# Nanobody changes at the interface with a cyanobacterial cupin

The target is a Cupin 2 conserved barrel domain-containing protein from Cyanophyceae: MVQTTAIDRPFHLQLLLFNPASEQVINFEIVEYTHGQQTLYQQNVMSLGAKTELIEICDEKDVTIAVLEGYGSLTLNQEIIPLEPGRFIFIPAQMSYTLQTQTSLVFLLSRCESNLGLPEKAWAITL

The starting binder is a 113-residue nanobody (VHH): EVQLVESGGGVVQPGGSLRLSCVASRIPVEYFKMAWYRQTPGNQRDWLATIASNGRTNYADSVKGRFTVSRDNAKNTVYLQMNSLRPEDTALYYCRDETILYWGQGTLVTVSS

Structure prediction before any mutation:
Amino acid sequence: MVQTTAIDRPFHLQLLLFNPASEQVINFEIVEYTHGQQTLYQQNVMSLGAKTELIEICDEKDVTIAVLEGYGSLTLNQEIIPLEPGRFIFIPAQMSYTLQTQTSLVFLLSRCESNLGLPEKAWAITL
Amino acid sequence: EVQLVESGGGVVQPGGSLRLSCVASRIPVEYFKMAWYRQTPGNQRDWLATIASNGRTNYADSVKGRFTVSRDNAKNTVYLQMNSLRPEDTALYYCRDETILYWGQGTLVTVSS
């Protein structure tokens, strides 16, 4: 079964997404694609307050992060990648990362079932 | 720092009930898909129940009809009501957010006669 989020966006959630308190993590699910009970794809708008840390996140799915607003850093395999508007990062399944915000940070987080579960290389690009 | 703290575990007789709590910090549970898992020694963590941000719930077949997941947004807490407990429900129970994948430390449930 495929489920999608319609265009209906409650006003109060929009206010929360753009005004997170320091160290808060706010989430809005844009879409989730499932087959049975298994999530195949999930995309969320994440809004993090300043000085927020997401420490050693390890996802079973491939992760894509696209920064929309704000500044921070992402640590991946001991490499520190600056986060800034337009930064796009791919993180293969099973690869741990740490995300730290300097300012409030808004980004798209996509989680996609990985091909065969084999690790691939992470990469980043700025658009 | 994002934290999930489980509580409410303990020892109960077969057929008994327990309610587990998961208090979240820094994430409003209302806007996150939250889940309960359990783990027995030597085994992987098994998914039990999920409550989505819109309030929709799903359950594993092994607990459907006996366990109920719910939440109290004002207390920023997710609950797992466990009824008709069986010895095979003995495990360490965890809550997890299903977006950024933080785990709690777990709370032990022992079902023994």

Numbering runs sequentially along each chain, with no antibody scheme. The site on the target spans strands and adjoining loops. It offers hydrophobic side chains (Val25, Met46, Leu54, Ile57), polar ones (Asn27, Gln42, Asn44), several acids (Glu23, Glu29, Glu32, Asp59, Glu60) and the basic Arg111. At the start, the binder's CDR1 lies along target residues 23 to 27 and also reaches Glu32, while CDR3 covers target Met46, Leu54, Ile57 and Arg111.

Every structure here is a model, and every verdict on binding comes from a prediction, not a measurement. Each trial is built on the best design so far and compared with it.

## Trial 1: p.Arg26Val and p.Pro28Thr

With these CDR1 changes, computed binding goes up. Binder Val26 gives up arginine's salt bridge to target Glu23, but keeps the backbone hydrogen bond to Val25 and now rests against that residue. Binder Pro28 lay against target Ile26, whereas Thr28 hydrogen-bonds to Gln24 and the Val25 backbone. Unlike proline, threonine has a backbone NH and a hydroxyl, which plausibly suit an exposed strand edge. The credit cannot be split, and both changes are carried forward.

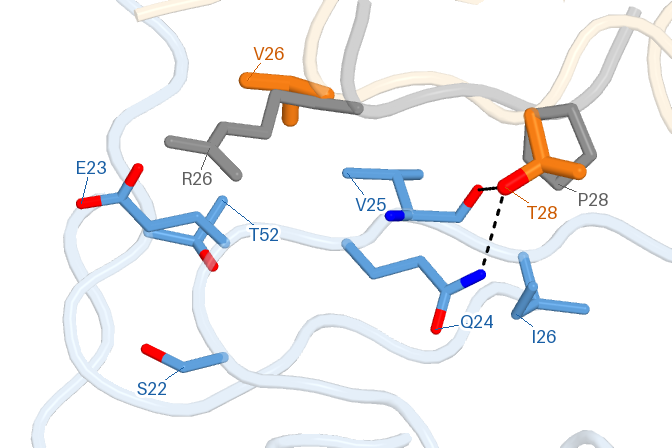
Binder p.Arg26Val and p.Pro28Thr beside target Glu23, Gln24, Val25 and Ile26, with old side chains gray, new ones orange and target residues blue. Only one of the repeated predictions is pictured each time, with dashes for its possible hydrogen bonds; only those that persist from model to model count as bonds in the text.

## Trial 2: p.Leu101Ile

This CDR3 change comes out ahead in the prediction and is kept. Isoleucine touches target Asp59 and Arg111 just as leucine did. Nearby, binder Arg96 gains a salt bridge to target Glu60, although it also sits near the like-charged Arg111, and binder Glu98 gains a backbone hydrogen bond to target Gln42. Binder Thr28 loses its new hydrogen bonds. Branching closer to the backbone may settle CDR3 into a more favorable position.

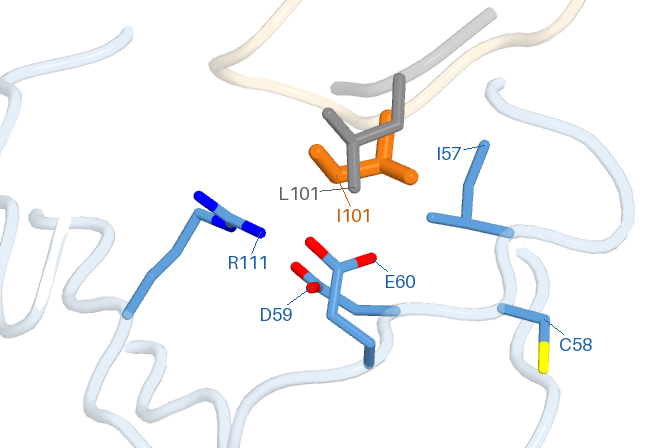
Binder p.Leu101Ile with target Asp59, Glu60 and Arg111.

## Trial 3: p.Lys33Arg and p.Glu98Gly

The pair ranks far lower and is dropped. In CDR1, Arg33 keeps lysine's salt bridge to target Glu32 and extends to Glu29. In CDR3, Gly98 retains the backbone hydrogen bond to target Gln42, and binder Thr99 gains contact with target Asn27. These contacts do not explain the loss. Glycine may loosen the loop, or arginine may fit less well than its salt bridges suggest.

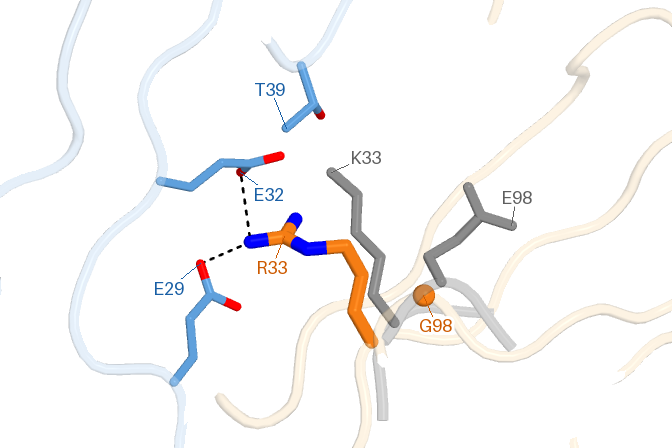
Binder p.Lys33Arg and p.Glu98Gly with target Glu29, Glu32 and Thr39.

## Trial 4: p.Arg96Leu and p.Ile100Leu

The modelled interface deteriorates sharply with these CDR3 changes. Leu96 cannot replace arginine's salt bridge to target Glu60 and has no lasting contact. Leu100 still meets target Met46 and Leu54 but, unlike isoleucine, misses Ile57. Binder Ile101 also loses target Asp59, and binder Tyr102 loses Leu54. The loop seems to sit less snugly, though either change could be responsible.

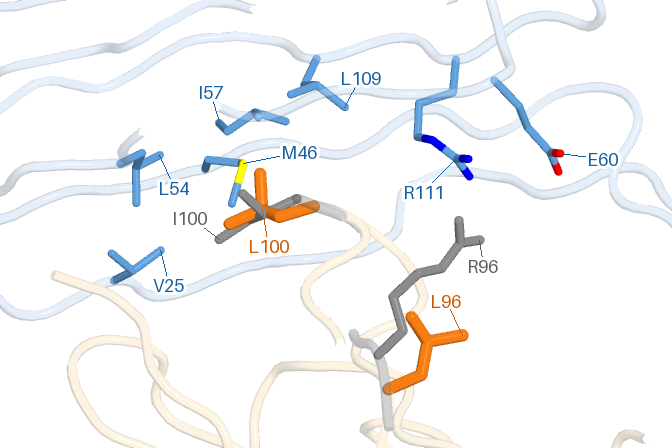
Binder p.Arg96Leu and p.Ile100Leu with target Met46, Leu54, Ile57, Glu60 and Arg111.

## Trial 5: p.Val26Arg and p.Ile101Tyr

Computed binding goes down a long way. Binder Arg26 recovers its salt bridge to target Glu23, and Tyr101 touches the same Asp59 and Arg111 as isoleucine. However, binder Glu98 loses its hydrogen bond to target Gln42, and binder Ile100 comes away from Met46. The bulky ring may be displacing CDR3, but this pair alone cannot show that.

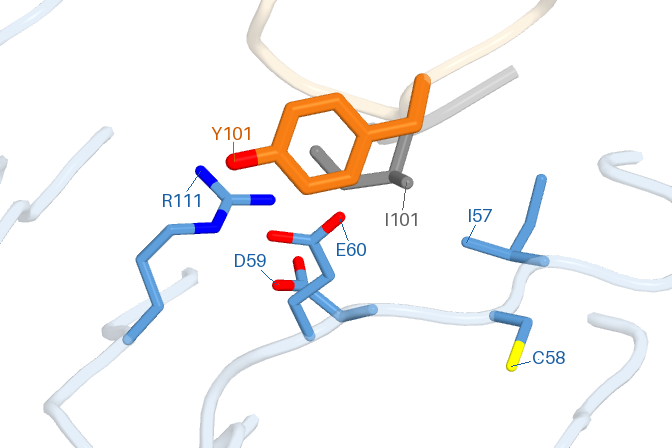
Binder p.Ile101Tyr with target Ile57, Asp59, Glu60 and Arg111.

## Trial 6: p.Phe32His and p.Tyr102Pro

This variant falls far behind in the prediction, and the binder cannot be placed reliably. In CDR1, Phe32 lay against target Val25, Asn27 and Met46. In CDR3, Tyr102 covered target Leu54 and Ile57 and hydrogen-bonded to the Ile55 backbone. Histidine is more polar than phenylalanine, and proline has neither an aromatic ring nor a hydrogen-bond donor, so either could undermine this largely hydrophobic contact.

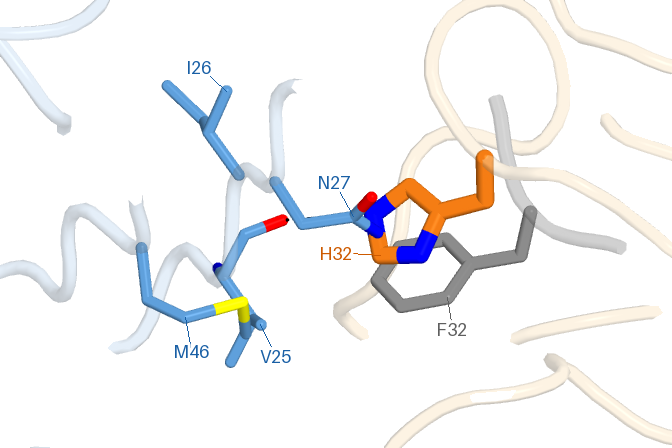
Binder p.Phe32His with target Val25, Ile26, Asn27 and Met46.

## Trial 7: p.Arg96His

Histidine at this CDR3 position ranks lower. The salt bridge to target Glu60 disappears, and His96 finds no stable partner. Neither the end of the like-charge approach to target Arg111 nor renewed hydrogen bonds from binder Thr28 make up for it. As a lone change, this suggests that arginine's reach and positive charge are worth having here.

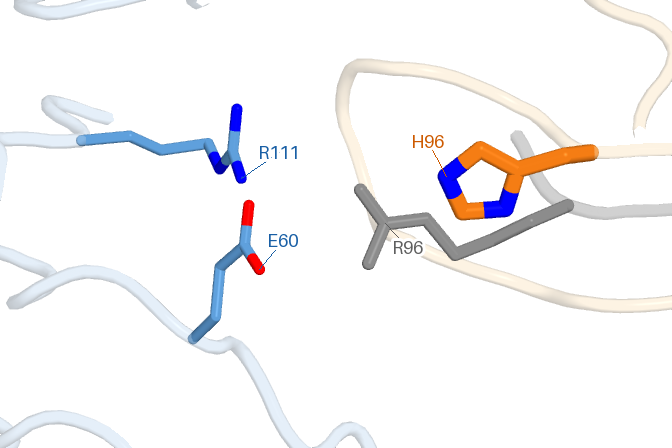
Binder p.Arg96His with target Glu60 and Arg111.

## Trial 8: p.Tyr59Ile

Computed binding stays about level, so the change is not kept. Binder Tyr59, in CDR2, only grazes target Gln37, and isoleucine has no consistent contact at all. The ring apparently adds little at this outer edge.

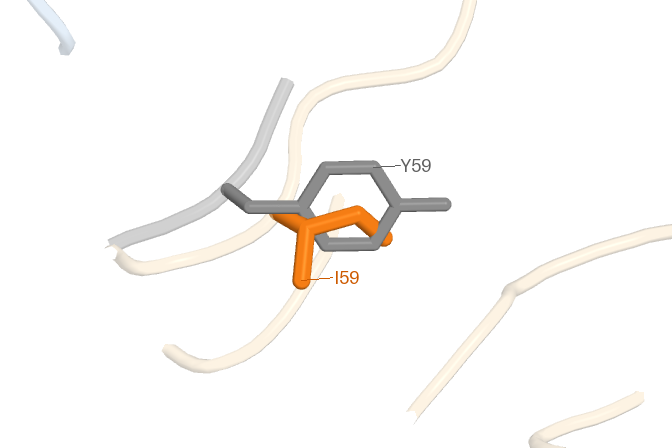
Binder p.Tyr59Ile, with no target residue near enough to draw.

## Trial 9: p.Arg96Asn and p.Glu98Thr

Together these CDR3 changes rank much lower. Asn96 is short and neutral, and the salt bridge to target Glu60 is lost again. Thr98 preserves the hydrogen bond to target Gln42, which does not need glutamate's side chain. The missing bridge fits the earlier results at position 96, though threonine may add a cost that the contacts do not reveal.

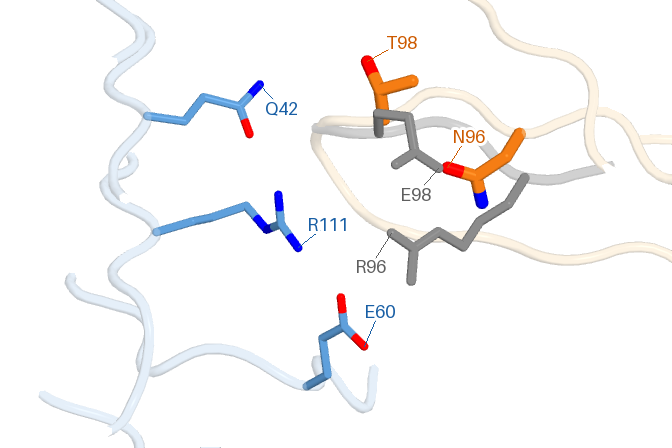
Binder p.Arg96Asn and p.Glu98Thr with target Gln42, Glu60 and Arg111.

## Trial 10: p.Asn58Thr

The prediction hardly moves, and Asn58 stays. This CDR2 residue has only a glancing contact with target Gln37, which threonine does not maintain. Exchanging small polar side chains at the rim seems to matter little.

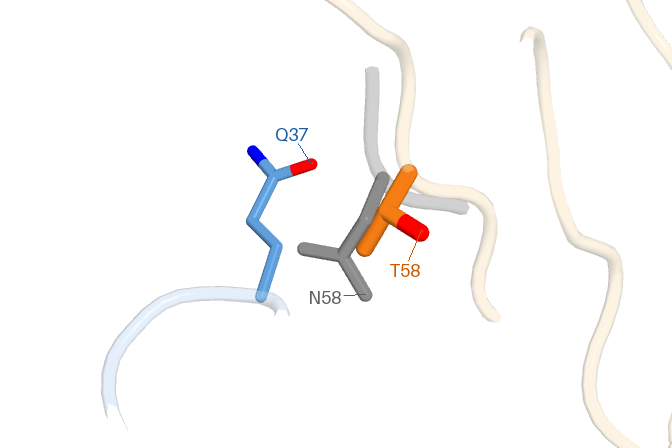
Binder p.Asn58Thr near target Gln37.

## Trial 11: p.Val26Arg and p.Asn58Gly

The modelled interface improves, and this becomes the best design so far. Binder Arg26 lies against target Glu23, this time without a salt bridge, and hydrogen-bonds to Val25 backbone to backbone. Gly58 skims target Gln37 much as asparagine did. Elsewhere, binder Lys33 gains a hydrogen bond to target Thr39 and binder Tyr102 to the Glu53 backbone, while binder Phe32 loses Val25.

A small shift of the whole binder may be behind the gain, which cannot be assigned to either change. Since Arg26 is acceptable here, Tyr101 becomes the likelier cause of the drop in trial 5.

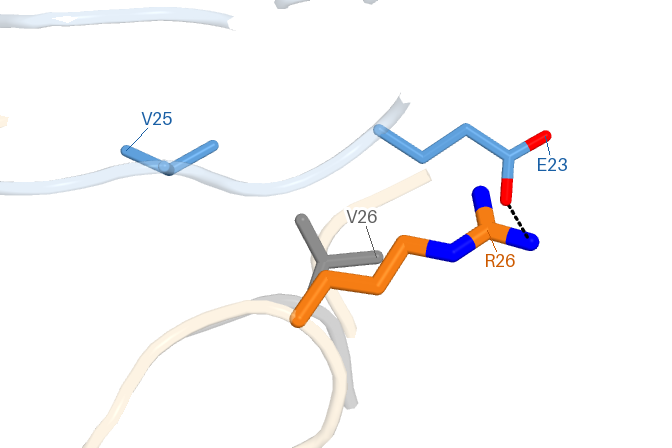
Binder p.Val26Arg with target Glu23 and Val25.

## Trial 12: p.Tyr31Phe

This CDR1 change ranks about the same and is not adopted. The hydrogen bond to target Asn27 uses the binder's backbone, so it survives removal of the hydroxyl. Phe31 also meets target His12 and Leu13, with no clear predicted benefit.

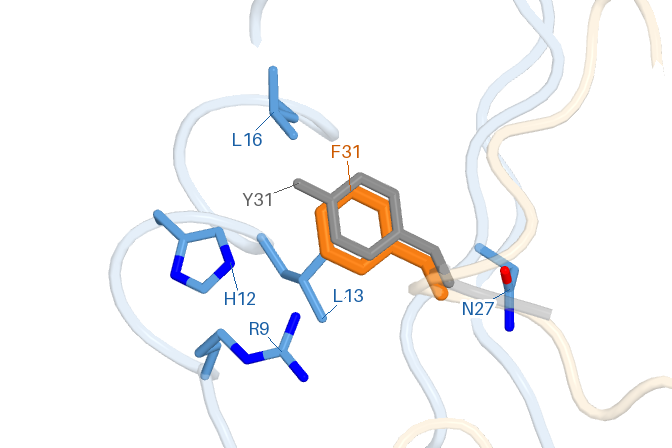
Binder p.Tyr31Phe with target His12, Leu13 and Asn27.

## Trial 13: p.Ile100Phe

Computed binding drops steeply, and the model no longer settles on a dependable arrangement. Binder Ile100 nestled among target Met46, Leu54 and Ile57. Phenylalanine is also hydrophobic, but its large, flat ring probably does not fit the space that a compact branched side chain fills.

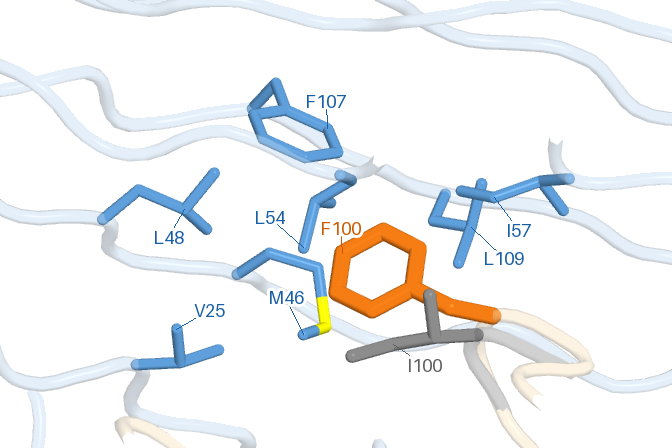
Binder p.Ile100Phe with target Val25, Met46, Leu54, Ile57 and Leu109.

## Trial 14: p.Asn54Ser

Serine leaves the ranking essentially unchanged and is not kept. Neither side chain at this CDR2 position has a persistent contact with the target, so there is presumably little to gain or lose.

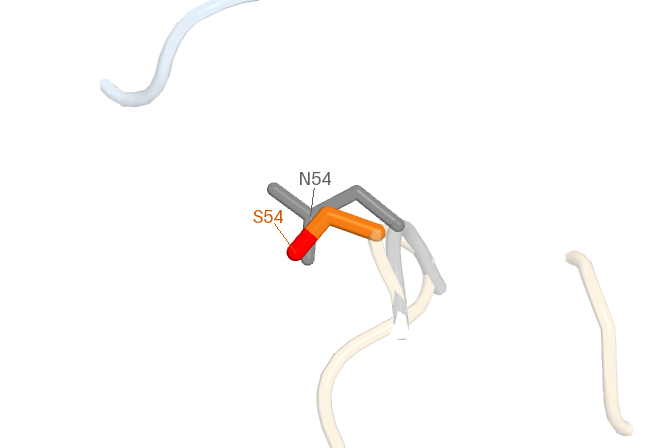
Binder p.Asn54Ser, with no target residue within drawing range.

## Trial 15: p.Glu30Lys and p.Tyr31Phe

These CDR1 changes come out roughly even in the prediction, and neither is retained. Binder position 30 stays clear of the target with either charge, which may be why the reversal goes unnoticed. Phe31 again preserves the backbone hydrogen bond to target Asn27.

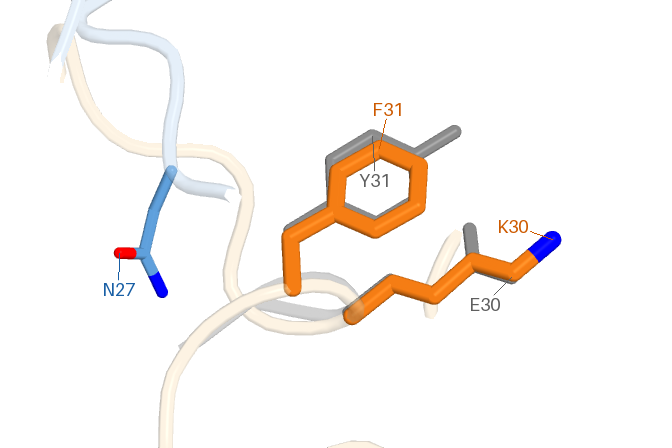
Binder p.Glu30Lys and p.Tyr31Phe near target Asn27.

## Trial 16: p.Ile100Gln

Glutamine ranks far lower, with no trustworthy placement of the binder. It replaces the isoleucine that met target Met46, Leu54 and Ile57, and those greasy side chains offer an amide few hydrogen-bond partners. Taken with trial 13, this suggests that the position needs both nonpolar character and a suitable shape.

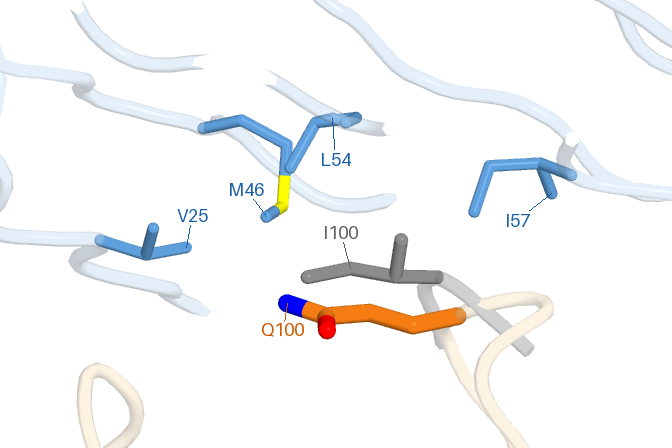
Binder p.Ile100Gln, laid onto the earlier design's pose, with target Val25, Met46, Leu54 and Ile57.

## Trial 17: p.Tyr59Ser and p.Arg96Asn

The pair lands far behind in the prediction, and its position on the target is uncertain. Binder Tyr59 only brushed target Gln37, whereas binder Arg96 supplied the salt bridge to Glu60. Trials 7 and 8 make the loss of arginine the stronger suspect, although serine at 59 is never tested alone.

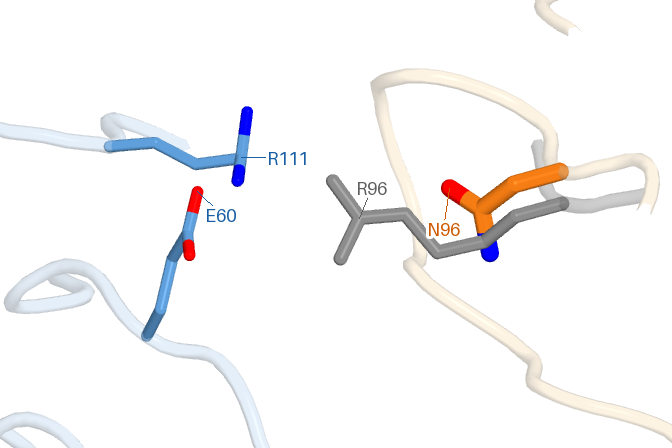
Binder p.Arg96Asn with target Glu60 and Arg111.

## Trial 18: p.Phe32Val and p.Ser53Pro

Here the modelled interface deteriorates badly. Binder Phe32 rested on target Asn27 and Met46, while the smaller valine only just reaches Asn27. In CDR2, Pro53 loses serine's faint contact with target Glu29. Binder Ile100 also loses target Ile57, and binder Tyr102 its hydrogen bond to Glu53. Removing the ring may leave a gap that unsettles CDR3, but proline could also distort CDR2.

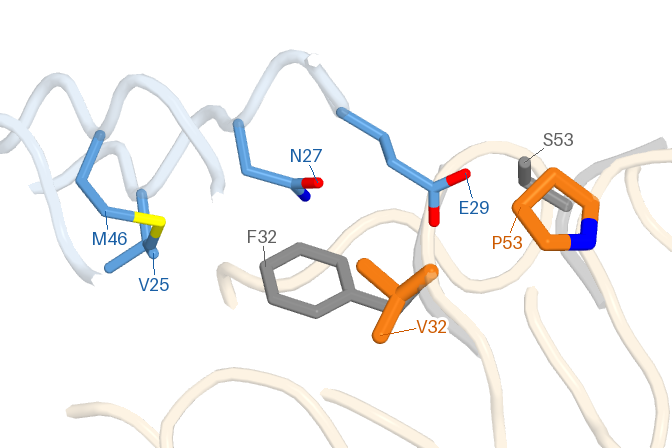
Binder p.Phe32Val and p.Ser53Pro with target Val25, Asn27, Glu29 and Met46.

## Trial 19: p.Glu98Asp and p.Ile100Thr

Computed binding goes down heavily, and no convincing complex emerges. Binder Glu98 made backbone hydrogen bonds to target Gln42 and Arg111, and aspartate keeps its charge on a shorter side chain. Threonine branches like Ile100 but is smaller and brings a hydroxyl toward target Met46, Leu54 and Ile57. That mismatch would fit the other results at 100, though aspartate may share the blame.

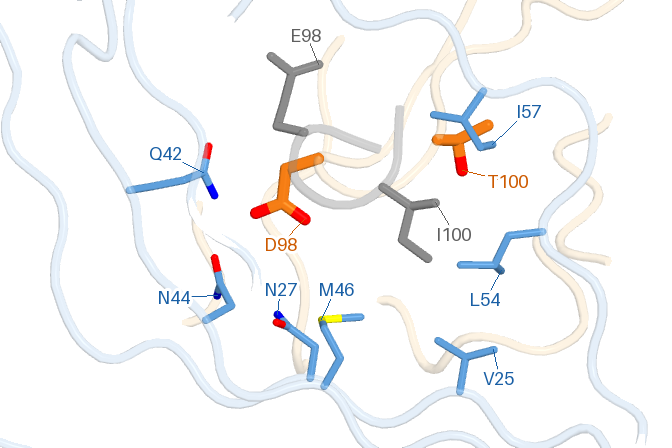
Binder p.Glu98Asp and p.Ile100Thr, laid onto the earlier design's pose, with target Gln42, Met46, Leu54 and Ile57.

## The resulting design

The best design overall comes from trial 11: EVQLVESGGGVVQPGGSLRLSCVASRITVEYFKMAWYRQTPGNQRDWLATIASNGRTGYADSVKGRFTVSRDNAKNTVYLQMNSLRPEDTALYYCRDETIIYWGQGTLVTVSS

It carries p.Pro28Thr, p.Asn58Gly and p.Leu101Ile, with position 26 back to arginine. It ranks far higher than the start, and its interface is predicted with confidence.

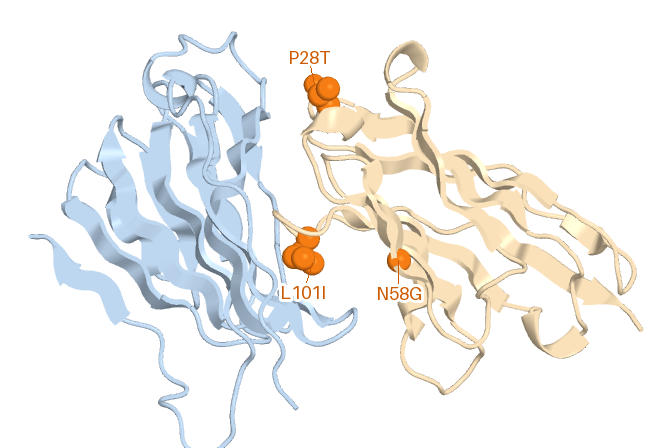
The whole final complex, with the target pale blue, the binder pale orange and side chains that differ from the start as orange spheres.

## What this target wants from a binder

The predictions chiefly favor a well-fitted CDR3. Binder position 100 needs a compact hydrophobic side chain against target Met46, Leu54 and Ile57, and only isoleucine does well among those tried. Position 96 favors arginine, long and positive enough to reach target Glu60. At 101, beside target Asp59 and Arg111, isoleucine beats leucine.

The evidence is less direct for binder Phe32 against target Asn27 and Met46, Tyr102 over Leu54 and Ile57, Lys33 at Glu32, and Glu98 near Gln42 and Arg111. Each is replaced only in paired changes, but all those pairs rank far lower, so the predictions favor keeping them. Backbone hydrogen bonds from binder residues 26 and 31 to target Val25 and Asn27 complete the modelled interface, and binder positions 30, 31, 54, 58 and 59 tolerate at least some substitution.

On this evidence, avoid aromatic or polar side chains at binder position 100, loss of the positive charge at 96, and probably extra bulk at 101 or a smaller residue at 32. An added salt bridge does not guarantee better computed binding, and preserving the fit of CDR3 appears to count for more.